Q: The target is a response regulator transcription factor from an unclassified Streptomyces, possibly just one domain of it: MDVVVASRNMLLLEGLCRLLRDEEDMRIVGAAGTAERALSMVAAEGPDIVVVSSDLGDVAVAAIPERVRAAGSGTRVVVTGAEISPPHVLELVRLGISAYLPVSATHEELKAAMRSVVADSDRVTISLTRDEVRRIYGSEQGSLTRLEVDILGMVAAAMTNGQIASRLSLSEATVKRHLRKIFRRLGAVSRLDAVNKASDAHILV

The starting binder is a nanobody, numbered sequentially along its chain: QVQLVESGGGLVQVGGSLRLSCVVSGSTGEIYDQGWYRQAPGKRREMVADIGRRGTINYAGSVKGRFTISRDNAKKTSYLQMNNVKPEDTGVYYCRLMETFPYWGQGTQVTVSS

The two are predicted to dock like this:
């Protein structure tokens, strides 16, 4: 299979290349430091897979599947690297990624996912630890609940705390409590900063 | 700086033969794999032949039995021998080399005429 790899981090990019070049059934046909360069290579070279680190920064990961389809290739999109909240992973699948592997995934899991999605065009592969699965369904620290993602979306739509509280049938105090948790988790200092950081962390589109 | 220069492209008649060469310069590390790709107008670049790290040779089904890939490590050169060429073999032929990163040549045109 022909592979394009993309990561903003040069050490990670070199590491991915070294990892995959040992495989007899894989050929790295491009390596890029930005999503725009990777997409240009996909358009020019038509690889079987593009492996994208979620830290590229110049194009939202959520936009990459459509950009790959617009290039007219059957290239599969595999996302790896930075942590992505569970509801956002399912949204990426809906948008057309073929695999997601978090930073905790092994290199064997990455190679297996790549082989699986190339072999079957309807295959989607998601690799999660039990802790990551628990964070999808639980109140684990370090992940936003569905309610908190909804609240962030309403903040991005410029709704006031009172408007959010009314929409969700919650008290304004409850909304403020959720926002304090969201801001702490994101490291945000303002509502605008929270929206920007959520977008950078792939929580919002 | 790794550089790849293809040569030997040109016009060839159907059923004829052509030999492409790719000279590698500036390589300071281990070559993991190398090969030849081609691109016809309006089509994607496709693998034609390669030599993997363990010396395993692979051919595209469309060229198997007609094309032969080889290399001369002393000259840092790879070759693609194209025999019994067909009109569908027309395109730009690129050599590729994998070291730390993938490297490509500029391409050489092959045109098969009747």
């Amino acid at each position: 299979m022909d592979v394009v790899v993309a990561s903003r981090n040069m050490l990670l990019l070199e590491g991915l290349c070294r990892l995959l070049r040992d495989e007899e059934d894989m050929r790295i046909v491009g390596a890029a430091g930005t999503a725009e360069r990777a997409l240009s290579m996909v358009a020019a070279e038509g690889p079987d897979i593009v492996v994208v680190s979620s830290d590229l920064g110049d194009v939202a990961v959520a936009a990459i599947p459509e950009r790959v389809r617009a290039a007219g290739s059957g290239t599969r999109v595999v996302v790896t690297g930075a942590e992505i909240s569970p509801p956002h992973v399912l949204e990426l699948v809906r948008l057309g990624i073929s695999a997601y592997l978090p930073v905790s995934a092994t290199h064997e899991e990455l190679k297996a996912a790549m082989r699986s999605v190339v072999a079957d065009s309807d295959r989607v592969t998601i690799s999660l630890t039990r802790d990551e699965v628990r964070r999808i369904y639980g109140s684990e620290q370090g992940s936003l609940t569905r309610l908190e993602v909804d609240i962030l979306g309403m903040v991005a739509a410029a709704m006031t705390n009172g408007q959010i509280a009314s929409r969700l049938s919650l008290s304004e105090a409850t909304v403020k409590r959720h926002l304090r948790k969201i801001f702490r988790r994101l490291g945000a200092v303002s509502r605008l900063d929270a929206v920007n950081k959520a977008s950078d962390a792939h929580i919002l589109v | 700086q790794v550089q790849l220069v293809e040569s030997g492209g040109g016009l060839v008649q159907v059923g004829g033969s052509l030999r492409l060469s790719c000279v590698v310069s500036g390589s300071t590390g281990e070559i993991y794999d190398q090969g030849w790709y081609r691109q016809a107008p309006g089509k994607r670049r496709e693998m034609v032949a390669d030599i993997g790290r363990r010396g395993t040779i692979n051919y595209a089904g469309s060229v198997k039995g007609r094309f032969t890939i080889s290399r001369d490590n002393a000259k840092k050169t790879s070759y693609l021998q194209m025999n019994n060429v067909k009109p569908e073999d027309t395109g730009v032929y690129y050599c590729r080399l994998m070291e730390t990163f993938p490297y490509w040549g500029q391409g050489t045109q092959v045109t098969v005429s009747s």

A: Every structure and binding outcome here is computed rather than measured.

Q: The binder's Pro102, in CDR3, rests against the target's Ile28, Val29, Gly30 and Ala31. I'm worried P102H might wreck binding. Should I be?

A: Yes, binding is predicted to worsen sharply, with no reliable pose. Proline's compact ring probably both fits this stretch and stiffens the loop, whereas histidine is larger and more polar.

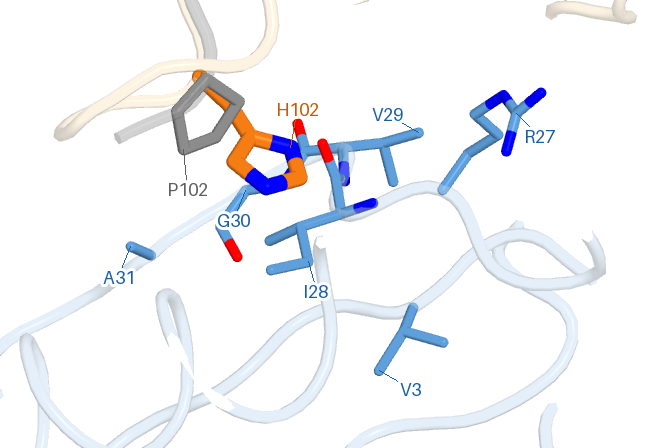
P102H overlaid on the earlier pose near target Ile28 to Ala31, with the old side chain gray, the new one orange and target residues blue. The close-ups each come from a single predicted structure, whose polar contacts are dashed; the discussion ignores those that don't recur across predictions.

Q: Tyr32, in CDR1, leans on the target's Arg21. Would Y32G tighten or loosen the grip?

A: Loosen it greatly, the predictions say, and no convincing complex forms. Glycine leaves no ring to lie against the arginine and may make the loop floppier.

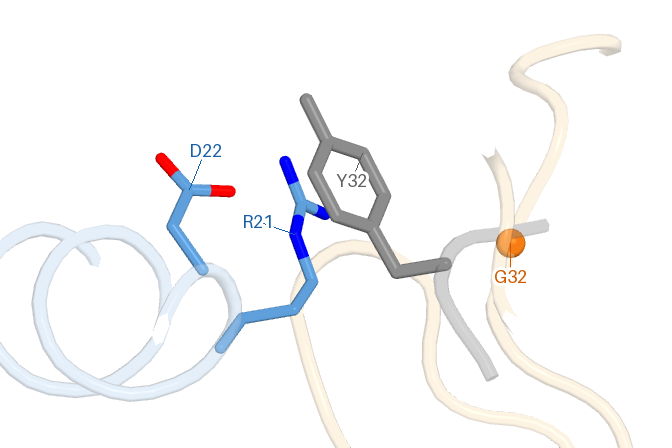
Y32G beside target Arg21 and Asp22.

Q: Gln34 in CDR1 has no consistent target contact, while Met98 in CDR3 nestles against the target's Arg21 and Ile28. How's binding affected by Q34M+M98G?

A: Very negatively in the prediction, which finds no dependable pose. Losing methionine's nonpolar contact is a plausible cause, but this mutant can't separate the swaps.

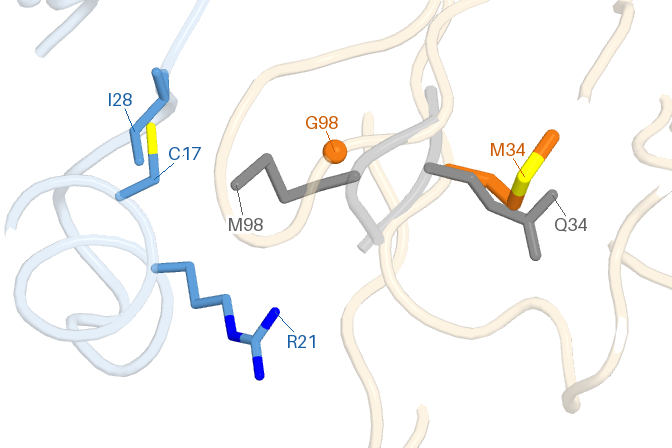
Q34M+M98G overlaid on the earlier pose, with target Cys17, Arg21 and Ile28.

Q: Asn58, in CDR2, only grazes the target's Arg27. Should I worry about N58Q?

A: No, it should enhance predicted binding. Gln58 hydrogen-bonds to Arg27 and the target's Glu24 backbone, probably because its extra carbon carries the amide within reach. The binder's Tyr37 also gains a hydrogen bond to Arg27, while its Asp50 loses a salt bridge to that residue. This mutant becomes the working design.

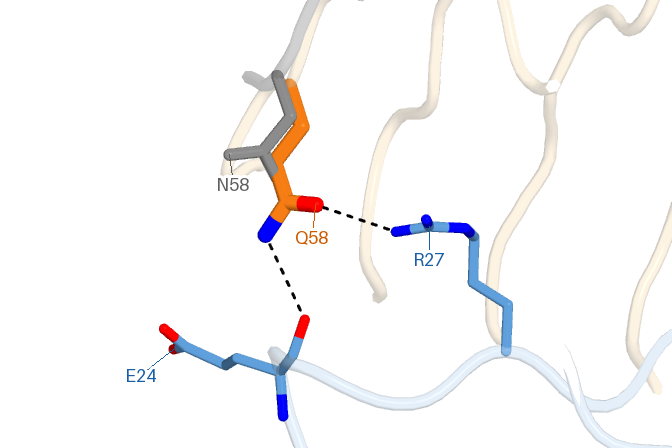
N58Q beside target Glu24 and Arg27.

Q: Asp50 in CDR2 still touches the target's Arg27, and Thr100 in CDR3 meets its Glu14. Would D50E+T100D tighten or loosen the grip?

A: It's predicted to loosen it severely, leaving the placement uncertain. Asp100 would put a negative charge beside Glu14, and the longer Glu50 might crowd its neighbors. Either could be responsible.

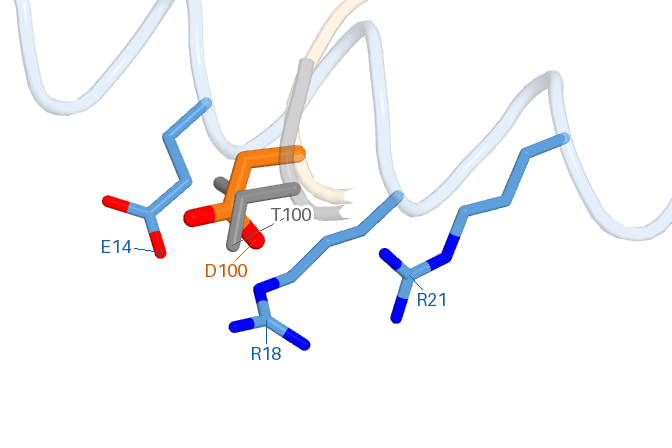
The T100D swap overlaid on the earlier pose, with target Glu14, Arg18 and Arg21.

Q: In the working design, Tyr32 lies against the target's Arg21 and hydrogen-bonds to its Asp22. How's binding affected by Y32F?

A: It isn't, really, as modelled. Phe32 loses the hydrogen bond but stays against Arg21. Together with the glycine result, that suggests the ring matters more than the hydroxyl. The working design keeps tyrosine.

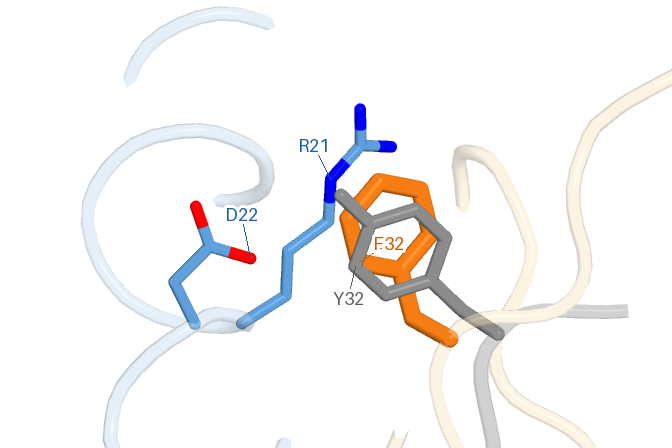
Y32F beside target Arg21 and Asp22.

Q: Arg96, in CDR3, hydrogen-bonds to the target's Ile28 backbone. I'm worried R96K might wreck binding. Should I be?

A: No, it seems to leave predicted binding alone. Lysine, also long and positive, makes the same backbone bond. The binder's Tyr37 loses contact with the target's Asp2, at no evident net cost. Arginine stays.

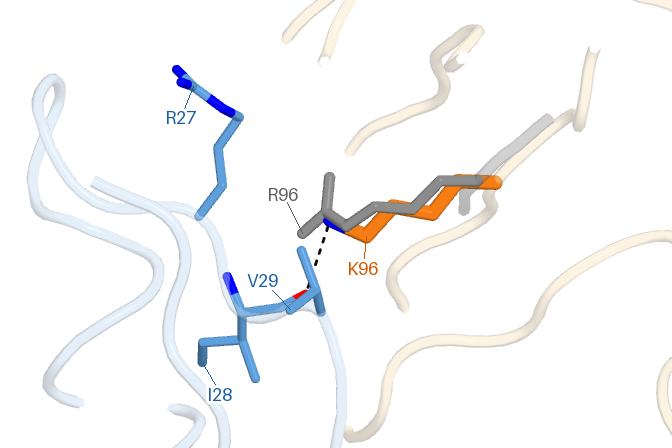
R96K beside target Arg27, Ile28 and Val29.

Q: Take Tyr32, on the target's Arg21 and Asp22, together with Pro102, on Ile28 through Ala31. Would Y32F+P102N tighten or loosen the grip?

A: Loosen it drastically, by prediction, with no trustworthy pose. Y32F alone is tolerated, so P102N is the likely cause. Asparagine offers neither proline's rigidity nor its nonpolar surface.

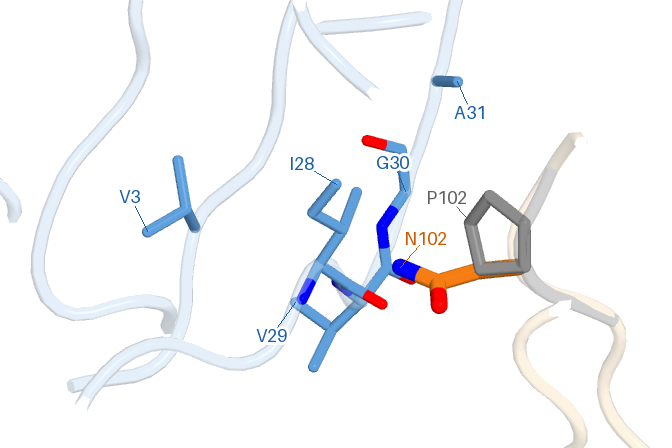
The P102N swap overlaid on the earlier pose, with target Val3 and Ile28 to Ala31.

Q: Met98 sits against the target's Arg21 and Ile28. How's binding affected by M98A alone?

A: Negatively in the model, though the complex holds together. Ala98 appears too short to keep any stable contact. The binder also loses hydrogen bonds from Gln58 to the Glu24 backbone and from its own Glu99 backbone to Arg21. A new bond from its Arg44 to the target's Ser73 backbone doesn't compensate, so Met98 stays.

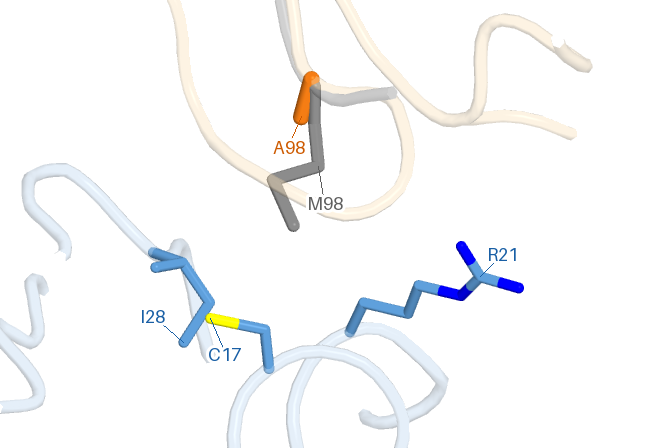
M98A beside target Cys17, Arg21 and Ile28.

Q: With Pro102 lying along the target's Ile28 to Ala31, should I worry about P102E?

A: Yes, predicted binding falls steeply, and no clear pose emerges. Glutamate would bring a flexible, charged side chain onto a largely nonpolar patch, which probably suits it poorly.

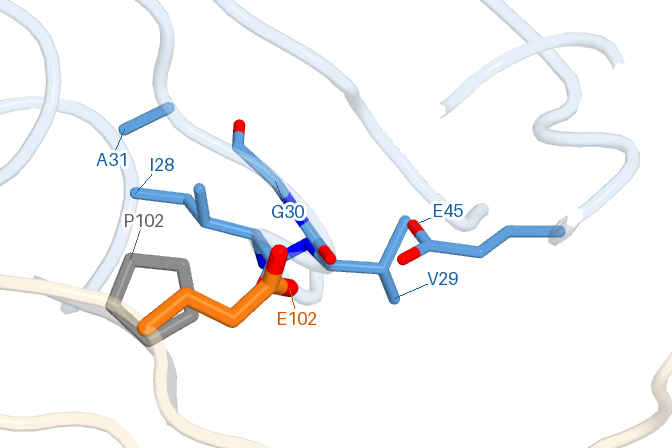
P102E overlaid on the earlier pose, with target Ile28 to Ala31 and Glu45.

Q: Gly52, in CDR2, makes no lasting contact with the target. Would G52R tighten or loosen the grip?

A: Tighten it, according to the prediction. Arg52 hydrogen-bonds to the backbone of the target's Arg21, Glu23, Glu24 and Met26, and forms a salt bridge with Glu24 while lying against it. A long, positive side chain seems to suit this acidic loop, enough to outweigh the like charge of nearby Arg27. This is now the working design.

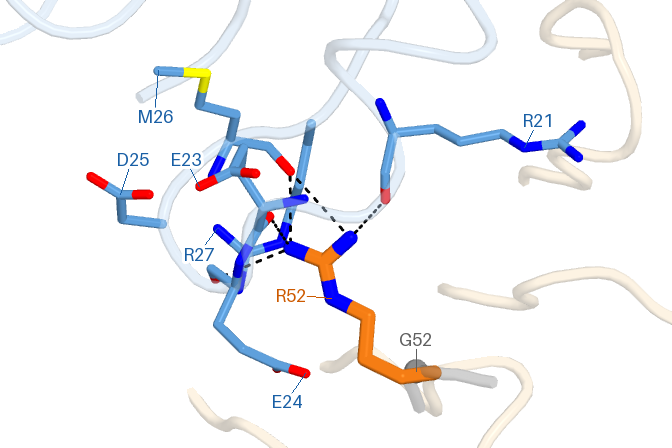
G52R beside target Arg21 and Glu23 to Arg27.

Q: Pro102 now touches the target's Ile28, Val29 and Gly30. How's binding affected by P102M?

A: Very negatively, as computed, with no credible pose. Methionine is nonpolar, so that property alone seems insufficient. Proline's shape or its hold on the backbone probably matters.

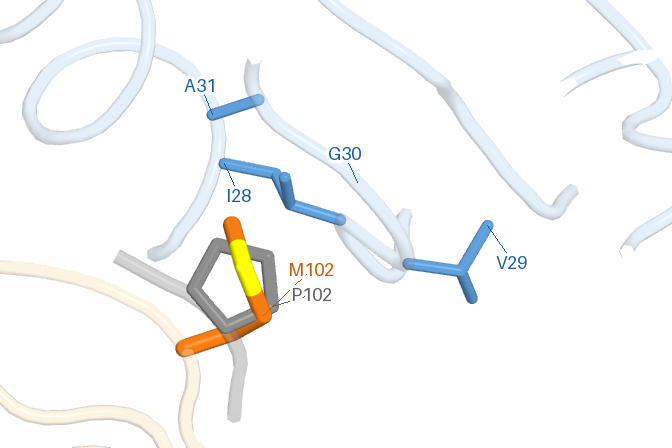
P102M beside target Ile28 to Ala31.

Q: In CDR3, Arg96 bonds to the target's Ile28 backbone, and Glu99 uses its own backbone to bond to Arg21. Might R96G+E99K wreck binding?

A: Yes, it's expected to worsen greatly, and the binder finds no settled position. Glycine removes the side chain that reaches Ile28, while Lys99 reverses a charge near the positive Arg21. Their effects can't be separated here.

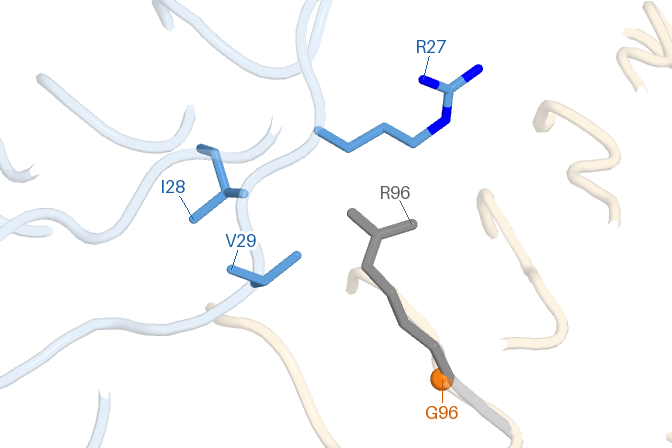
The R96G swap overlaid on the earlier pose, with target Arg27, Ile28 and Val29.

Q: Arg96 holds the target's Ile28 backbone, and Pro102 covers Ile28 to Gly30. Would R96Y+P102F tighten or loosen the grip?

A: Loosen it badly, the model says, with no reliable complex. Two bulky rings may crowd this stretch. The other Pro102 mutants make P102F a suspect, but R96Y could contribute too.

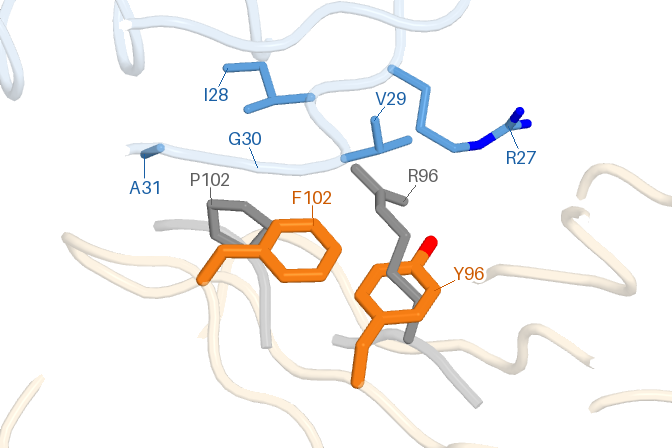
R96Y+P102F beside target Arg27 to Ala31.

Q: Arg52 holds the target's Glu24 and the backbone around it, while Arg54, also in CDR2, has no regular contact. How's binding affected by R52K+R54S?

A: Positively, in the prediction. Lys52 keeps the bonds to the Glu23 and Met26 backbone and still rests on Glu24, but loses the salt bridge, the other backbone bonds and the close approach to Arg27. Ser54 and the binder's Thr56 now hydrogen-bond to Glu24, although Gln58 lets go of its backbone. The binder's Arg53 gains a salt bridge to the target's Asp22, which Tyr32 now leans on as well.

Spreading contacts across the acidic loop and easing repulsion may explain the gain, though neither swap can be credited alone. Both enter the working design.

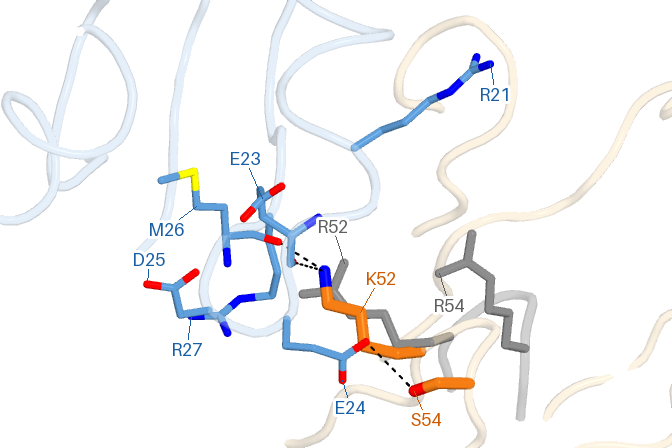
R52K+R54S beside target Arg21 and Glu23 to Arg27.

Q: Arg96 lies against the target's Arg27 and bonds to its Ile28 backbone. I'm worried R96D might wreck binding. Should I be?

A: Yes, predicted binding is far worse, with no believable pose. An acid near Arg27 might look attractive, but aspartate is short and can't donate a hydrogen bond to a backbone carbonyl. Since lysine is tolerated, reach and a donor group probably matter more than pairing charges with Arg27.

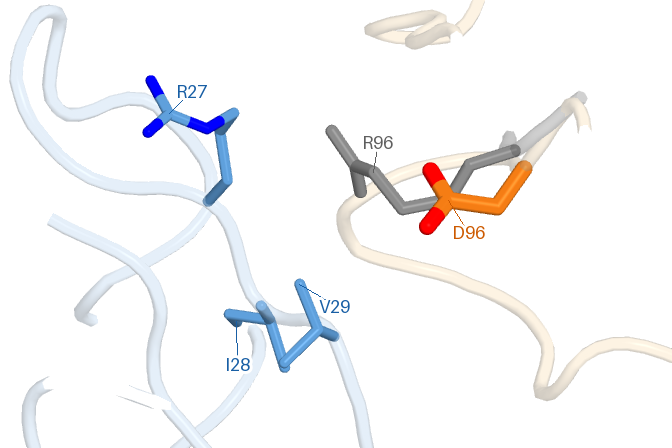
R96D overlaid on the earlier pose, with target Arg27, Ile28 and Val29.

Q: Which design comes out best overall?

A: The one carrying G52K+R54S+N58Q relative to the start. Its modelled interface is confident, and its predicted binding is far better than the original's: QVQLVESGGGLVQVGGSLRLSCVVSGSTGEIYDQGWYRQAPGKRREMVADIKRSGTIQYAGSVKGRFTISRDNAKKTSYLQMNNVKPEDTGVYYCRLMETFPYWGQGTQVTVSS

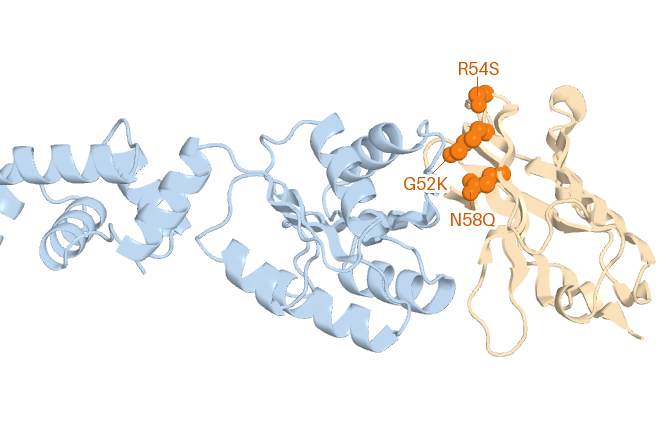
The whole final complex, with the target pale blue, the binder pale orange and side chains that differ from the start as orange spheres.

Q: What does this target want from a binder?

A: The predictions favor a preserved CDR3 core: proline at 102 against the target's Ile28 to Ala31, a long nonpolar methionine at 98 by Arg21 and Ile28, and arginine or lysine at 96 to reach the Ile28 backbone. Binder position 32 favors an aromatic ring against Arg21. The binder's Phe101 on the target's Leu13, Glu14 and Cys17, and its Tyr37 and Trp104 on Val29, also line the interface, though their importance is untested.

The predicted gains come from CDR2 meeting the target's Asp22 to Arg27. They favor a long positive residue at 52, with lysine there paired with serine at 54, and glutamine at 58 to reach Arg27. They argue against replacing Pro102, stripping the side chains at 32 or 98, or putting aspartate at 96.